# Minibinder mutations against a DUF1802 family protein

The binder covers a surface of helices and loops on a DUF1802 family protein from Synechococcus elongatus. Aromatic side chains lie there among arginines, lysines and glutamates, and the loops offer backbone groups for hydrogen bonding.

Target sequence: MVFPPLDRALKEWPAAIAALANGDSILLLRKGGIQEPQGQFWPATTAVWLLPSIEHQQPEALRVPAEAIAHEVPEQLELSVWAEISQAIPLPAHFPLTDLSASTVWTTAFLEQRRHWKPEQPLWLLVLRTYRVPESRSLAWQASYRGCRSWITLAEPLSRQDSEPVLSDRAFADQWQAIAEILQRGGLTLDGLPTAAHAAD

Starting minibinder, 77 residues: NSYMEELKAILKEAVALINKGDEAGIKEGIRIMDDYSDSVFESKNQELKDAINDFYSKYPKGIDQASLDRLEAVLNQ

Modelled complex:
Amino acid sequence: MVFPPLDRALKEWPAAIAALANGDSILLLRKGGIQEPQGQFWPATTAVWLLPSIEHQQPEALRVPAEAIAHEVPEQLELSVWAEISQAIPLPAHFPLTDLSASTVWTTAFLEQRRHWKPEQPLWLLVLRTYRVPESRSLAWQASYRGCRSWITLAEPLSRQDSEPVLSDRAFADQWQAIAEILQRGGLTLDGLPTAAHAAD
Amino acid sequence: NSYMEELKAILKEAVALINKGDEAGIKEGIRIMDDYSDSVFESKNQELKDAINDFYSKYPKGIDQASLDRLEAVLNQ
Repeated sequence: MVFPPLDRALKEWPAAIAALANGDSILLLRKGGIQEPQGQFWPATTAVWLLPSIEHQQPEALRVPAEAIAHEVPEQLELSVWAEISQAIPLPAHFPLTDLSASTVWTTAFLEQRRHWKPEQPLWLLVLRTYRVPESRSLAWQASYRGCRSWITLAEPLSRQDSEPVLSDRAFADQWQAIAEILQRGGLTLDGLPTAAHAAD
Repeated sequence: NSYMEELKAILKEAVALINKGDEAGIKEGIRIMDDYSDSVFESKNQELKDAINDFYSKYPKGIDQASLDRLEAVLNQ
């Protein structure tokens, strides 16, 4: 599959990136920085490099072993993982988070803290189709990458040549189906949401 | 540290724009707040987190001067 070079990146904790890169999760739960056109999928960007950030990382917020928690950012950053954002779903204010937390690296307690940040705004469920490039793309840190924004534009597009999906189409569809069931059990109406077969397209 | 000082400086400019009180200043100041304030959630600066959360809990109903003044005071510490 041929993918054009990509100049958009999303900063995220290394443990969350690792779970996506290993196929252990297809989700991020984030607050802010996302706009959805009325009744349509989020159009501003559909793909991002996953840029590791340890700034403000809270080990107690993670469901991973302590040895899996990165404590350093390399002088020269190597990017090997990018994702398509297949869906951005605003969760209702009281949507139960326990089952979603189990599908992510974060504790339920931390996700509740994240939800209560700017409580008039929804917590967004991002459904990601993650890809890996066989050889990392190197970049030096720049001031713009160290800024306060999580959604950034790289100085130059990086090649996505020879990208392989982390999950097969079937494995991705199976994980999405499990998430769709969690959403339905939490009372979310799935009319207009993609099915597992649709998300695999 | 320089990350937090950069963030505070950006947010101070946003507060100054909102305090001009004209439509353009409020619009631009809120845009900056929307773009940058989420970076505060991940910090350990609880006082700043509380001030931003207070502002946003009231903002949908219009600019609340008391919460904006609190935010400004915290940013200047």

All structures and binding effects described here are computed predictions, not experimental measurements. Mutations always refer to the binder, and each candidate is made from and compared with the current lead, initially the starting design.

## Candidate 1: D35R

As a result of D35R, predicted affinity is about the same. In helix 2, binder D35 rests against target R149, and the arginine keeps that contact despite bringing like charges together. An acid therefore appears dispensable here. The starting design remains the current lead.

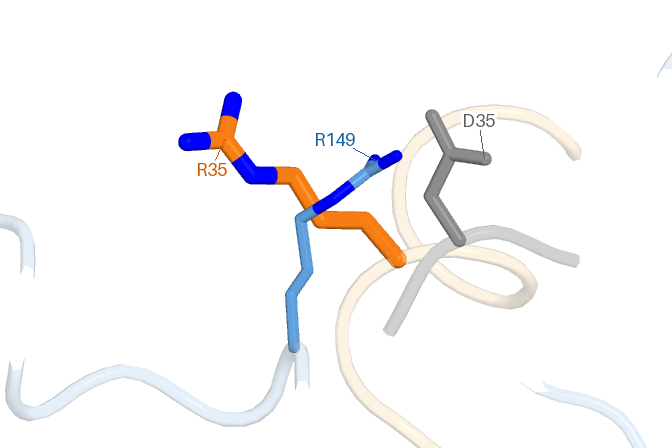
D35R beside target R149, with the old side chain in gray, the new one in orange and the target in blue. Throughout, dashed lines are the polar contacts of just the one model drawn; the text goes by what most predictions agree on, which may be fewer bonds.

## Candidate 2: K44Y

The modeled complex suggests that K44Y tightens binding relative to the current lead. The lysine, in the loop after helix 2, has no lasting target contact. The tyrosine lies against target Q58 and E60 and hydrogen bonds to E60, while nearby binder E42 gains hydrogen bonds to target W13 and Q58. A ring tipped with a hydroxyl probably helps anchor this loop. K44Y is carried forward.

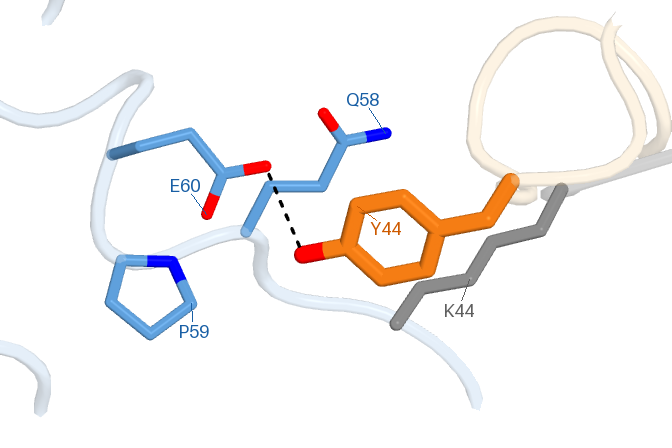
K44Y with target Q58, P59 and E60.

## Candidate 3: D38N and Y44E

After D38N and Y44E, predicted affinity is lower. In helix 2, binder D38 has a hydrogen bond to target W117 and a salt bridge to target K118; the neutral asparagine bonds to target S150 instead. Binder E44 keeps none of the tyrosine's contacts, and the binder shifts on the target. Either mutation could be responsible, and neither is kept.

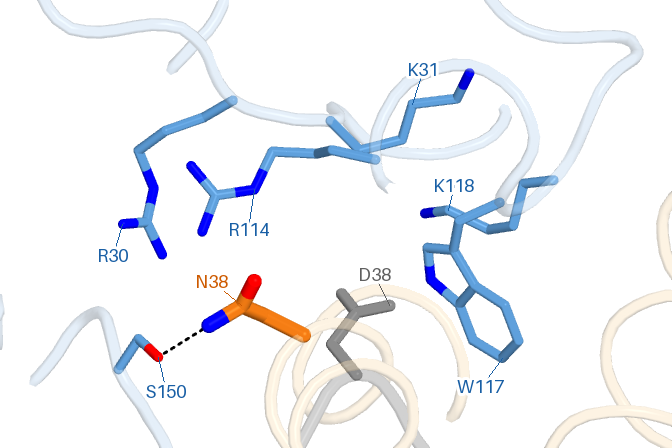
D38N among target R30, K31, R114, W117, K118 and S150.

## Candidate 4: R31E

Helix 2 receives R31E, and the predicted outcome for binding is essentially no change. Binder R31 sits near the similarly charged target R149, whereas the glutamate has no persistent partner. Binder Y3 gains a hydrogen bond to target H56, but this and the relief of possible repulsion bring no clear benefit. The current lead stands.

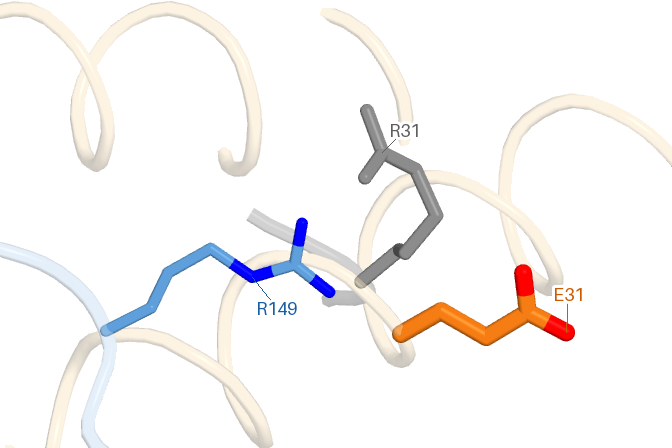
R31E and target R149.

## Candidate 5: N53Y

With N53Y, the modeled association seems to deteriorate sharply. From helix 3, binder N53 hydrogen bonds to the backbone of target H116 and K118 and leans on W117. The mutant cannot be placed reliably on the target, so its contacts are unknown. A small amide plausibly fits this backbone in a way a bulky ring cannot. The mutation is dropped.

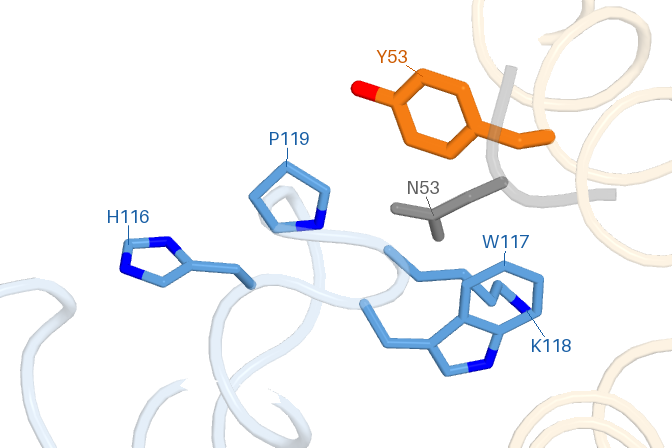
N53Y with target H116, W117, K118 and P119.

## Candidate 6: D34A and K49M

As a result of D34A and K49M, much predicted affinity is lost. Binder D34 in helix 2 only grazes target K118, while binder K49 in helix 3 lies against target W117. No dependable binding arrangement emerges for the mutant, so the contacts cannot explain the size of the loss or assign it to either mutation. Both are discarded.

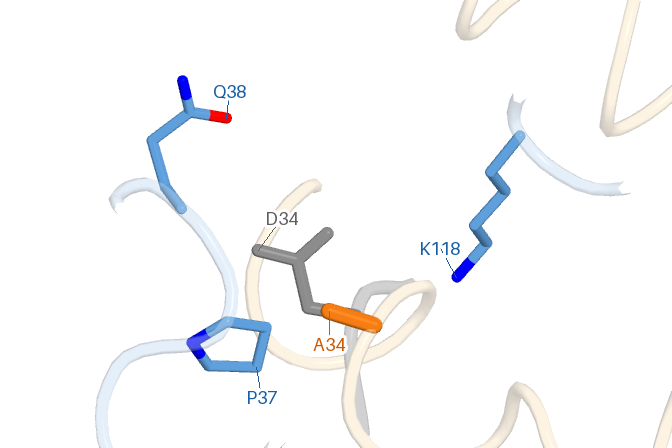
D34A, overlaid on the earlier design's pose, with target P37, Q38 and K118.

## Candidate 7: Y44E and K49F

The modeled complex suggests that Y44E with K49F greatly loosens binding. Binder F49 still touches target W117, as the lysine does. Binder E44, however, replaces the hydrogen bond to target E60 with a nearby negative charge, and binder E42 loses its bonds to target W13 and Q58. Both candidates containing Y44E decline, which points toward the missing tyrosine, although neither isolates it. The current lead is unchanged.

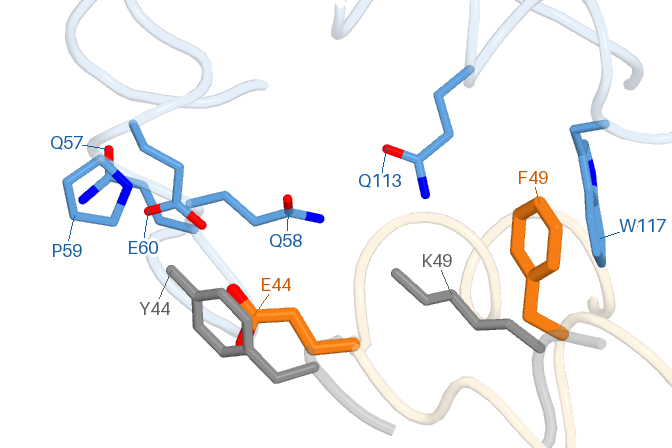
Y44E and K49F with target Q57 through E60, Q113 and W117.

## Candidate 8: S2P and I52L

After S2P and I52L, predicted affinity is higher. At the start of helix 1, binder S2 just brushes target R146, and the proline has no regular contact. In helix 3, binder L52 meets target W117 as the isoleucine does.

The larger differences lie in helix 2. Binder S37 gains a backbone hydrogen bond to target W117, and binder D38 trades its bonds with target W117 and K118 for a salt bridge to R30. The binder may be settling differently around the tryptophan, though neither mutation can be credited alone. Both enter the current lead.

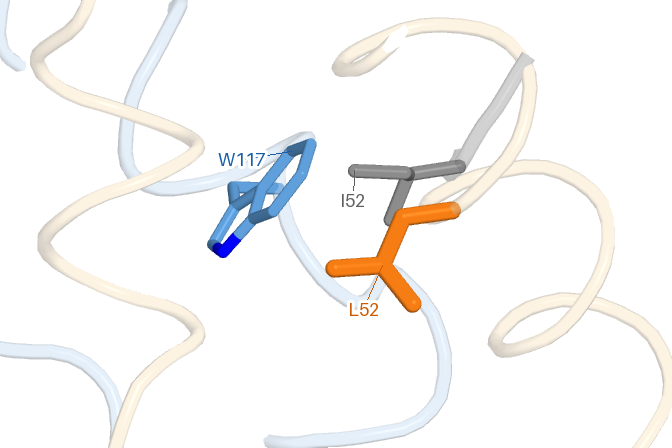
I52L beside target W117.

## Candidate 9: R31E and N53Y

The binder receives R31E and N53Y, and the predicted outcome is a steep decline in binding. Binder E31 again has no stable partner. Binder Y53 contacts target H116 and W117 and hydrogen bonds to H116, but the asparagine's link to the K118 backbone is gone. The binder's D38 salt bridge and Y44 hydrogen bond also disappear. Given candidates 4 and 5, N53Y is the likely cause. The pair is set aside.

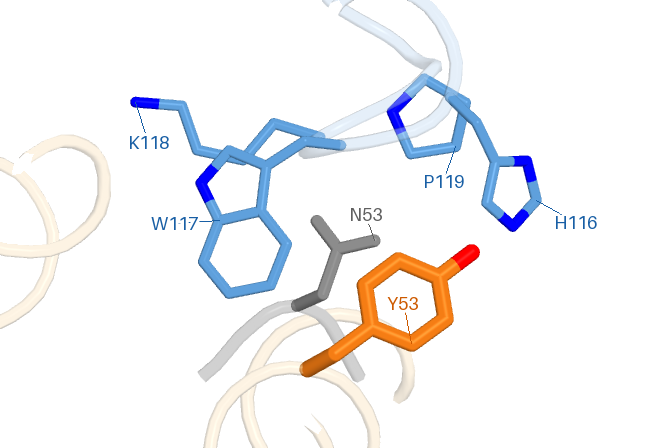
N53Y alongside target H116 through P119.

## Candidate 10: E5K and R31E

With E5K and R31E, the modeled association seems to improve. Binder position 5, in helix 1, has no sustained target contact before or after, and R31E removes a positive charge near target R149. Elsewhere, binder E42 gains a hydrogen bond to target H56, and binder K61 forms a salt bridge with target E120.

R31E alone makes little difference in an earlier lead, so the gain could reflect E5K, the combination or the changed background, perhaps through longer-range electrostatics. Both mutations are carried forward.

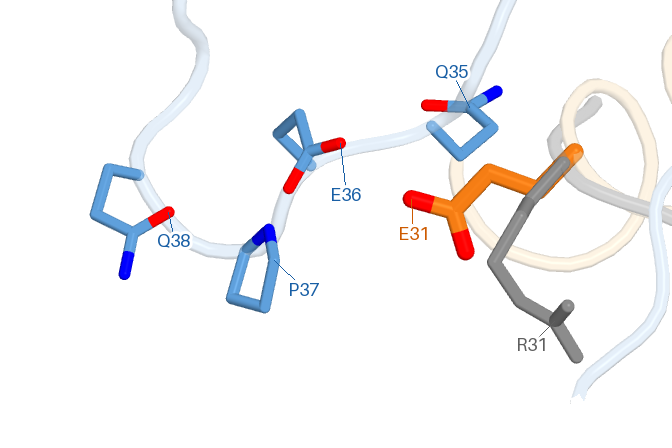
R31E with target Q35, E36, P37 and Q38.

## Candidate 11: E6L

As a result of E6L, predicted affinity falls. Binder E6 in helix 1 sits against target C148, a contact the leucine does not maintain despite being more hydrophobic. The hydrogen bond from binder E42 to target H56 also goes, suggesting that E6 helps seat this part of the interface. E6 stays.

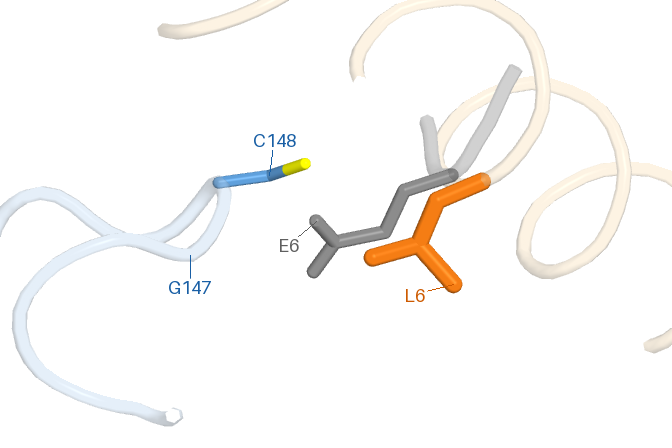
E6L with target G147 and C148.

## Candidate 12: E6D and D38Y

The modeled complex suggests that E6D with D38Y loosens binding substantially. The shorter binder D6 loses contact with target C148. Binder Y38 lies along target R30 and hydrogen bonds to R114, but cannot keep the aspartate's salt bridge to R30. Binder Y3 and E42 lose their hydrogen bonds to target H56, and the binder's K61 salt bridge breaks. Reduced reach and lost charge may both contribute. Neither mutation is kept.

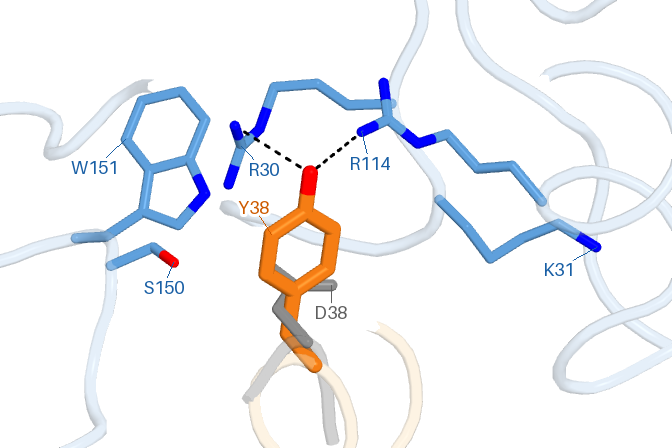
D38Y among target R30, K31, R114, S150 and W151.

## Candidate 13: F41M

After F41M, predicted affinity is lower. Binder F41 in helix 2 nestles among target F110, Q113, R114 and W117, and the methionine touches the same residues. A rigid aromatic ring probably fills this site better than a flexible chain. The salt bridge from binder K61 to target E120 is also lost. The current lead keeps F41.

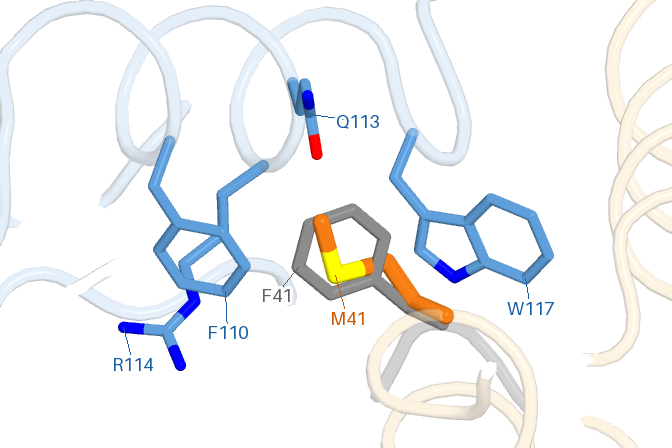
F41M with target F110, Q113, R114 and W117.

## Candidate 14: V40A and Y44W

The mutations are V40A and Y44W, and the predicted outcome is a large decline in binding. In helix 2, binder A40 still meets target W117, with a smaller side chain than valine. Binder W44 retains target Q58 but loses both packing and hydrogen bonding with E60. Binder K49 leaves target W117, and the hydrogen bonds from binder Y3 and E42 to target H56 vanish. Loss of the tyrosine hydroxyl may matter, but V40A could share responsibility. Both are dropped.

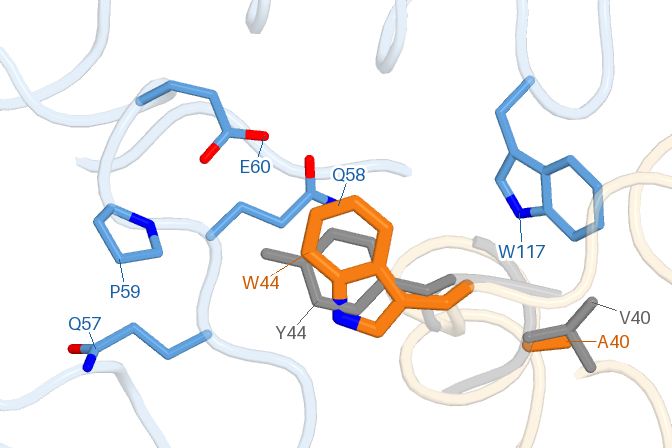
Y44W and V40A with target Q57 through E60 and W117.

## Candidate 15: E6I and E42L

With E6I and E42L, the modeled association seems to deteriorate severely. Binder E6 contacts target C148. Binder E42, at the end of helix 2, hydrogen bonds to target W13 and H56, pairs with R114 and reaches Q58 through its own backbone. The mutant's placement is too uncertain to read contacts from. Leucine cannot supply the glutamate's polar side-chain interactions, but candidate 11 suggests E6I could also be costly. Neither is adopted.

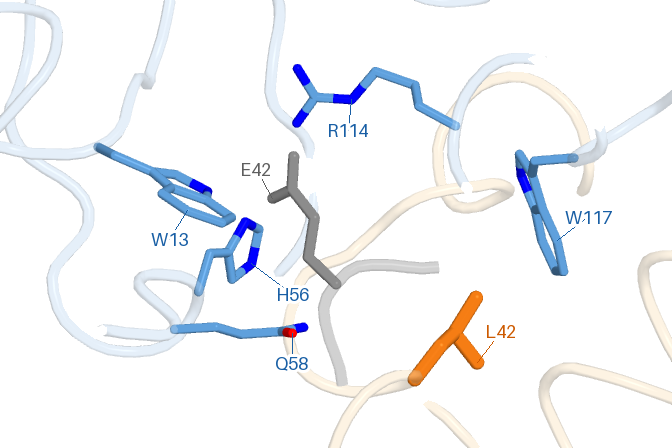
E42L, overlaid on the earlier design's pose, with target W13, H56, Q58, R114 and W117.

## The resulting design and what the target favors

Candidate 10 is the best design overall, carrying S2P, E5K, R31E, K44Y and I52L. Its predicted binding is far better than that of the starting design, and its interface is modeled with confidence.

Final sequence: NPYMKELKAILKEAVALINKGDEAGIKEGIEIMDDYSDSVFESYNQELKDALNDFYSKYPKGIDQASLDRLEAVLNQ

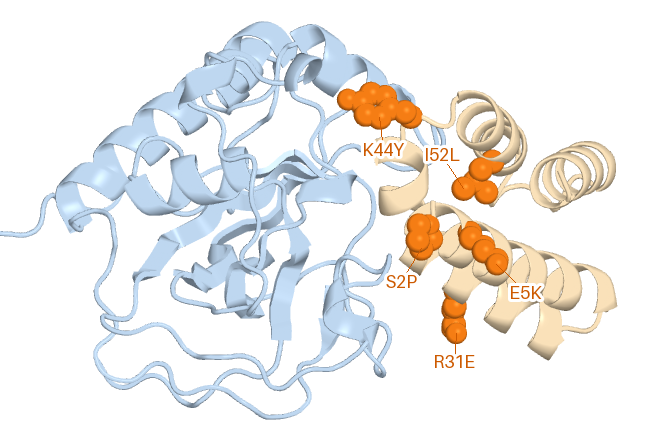
The final complex, with the target in pale blue, the binder in pale orange and side chains that differ from the start as orange spheres.

The predictions favor a binder that surrounds target W117, here with binder V40, F41, K49, L52 and N53. Within that group, they prefer an aromatic ring at 41 and a small amide at 53 that can bond to the target backbone. Binder Y3, E6, L7, Y36 and S39 cover target C148, with glutamate preferred over leucine at 6.

On the neighboring polar surface, the models favor tyrosine at binder position 44, facing target Q58 and E60; K44Y is the only mutation that improves predicted binding by itself. They also support acids at binder 38 and 42, opposite target R30 and R114, although that evidence comes from paired mutations.

Charge reversal appears tolerated at binder 31 and 35. The predictions argue against a bulky ring at 53 or methionine at 41 and, less directly, against an acid facing target E60 or uncharged replacements for binder D38 and E42.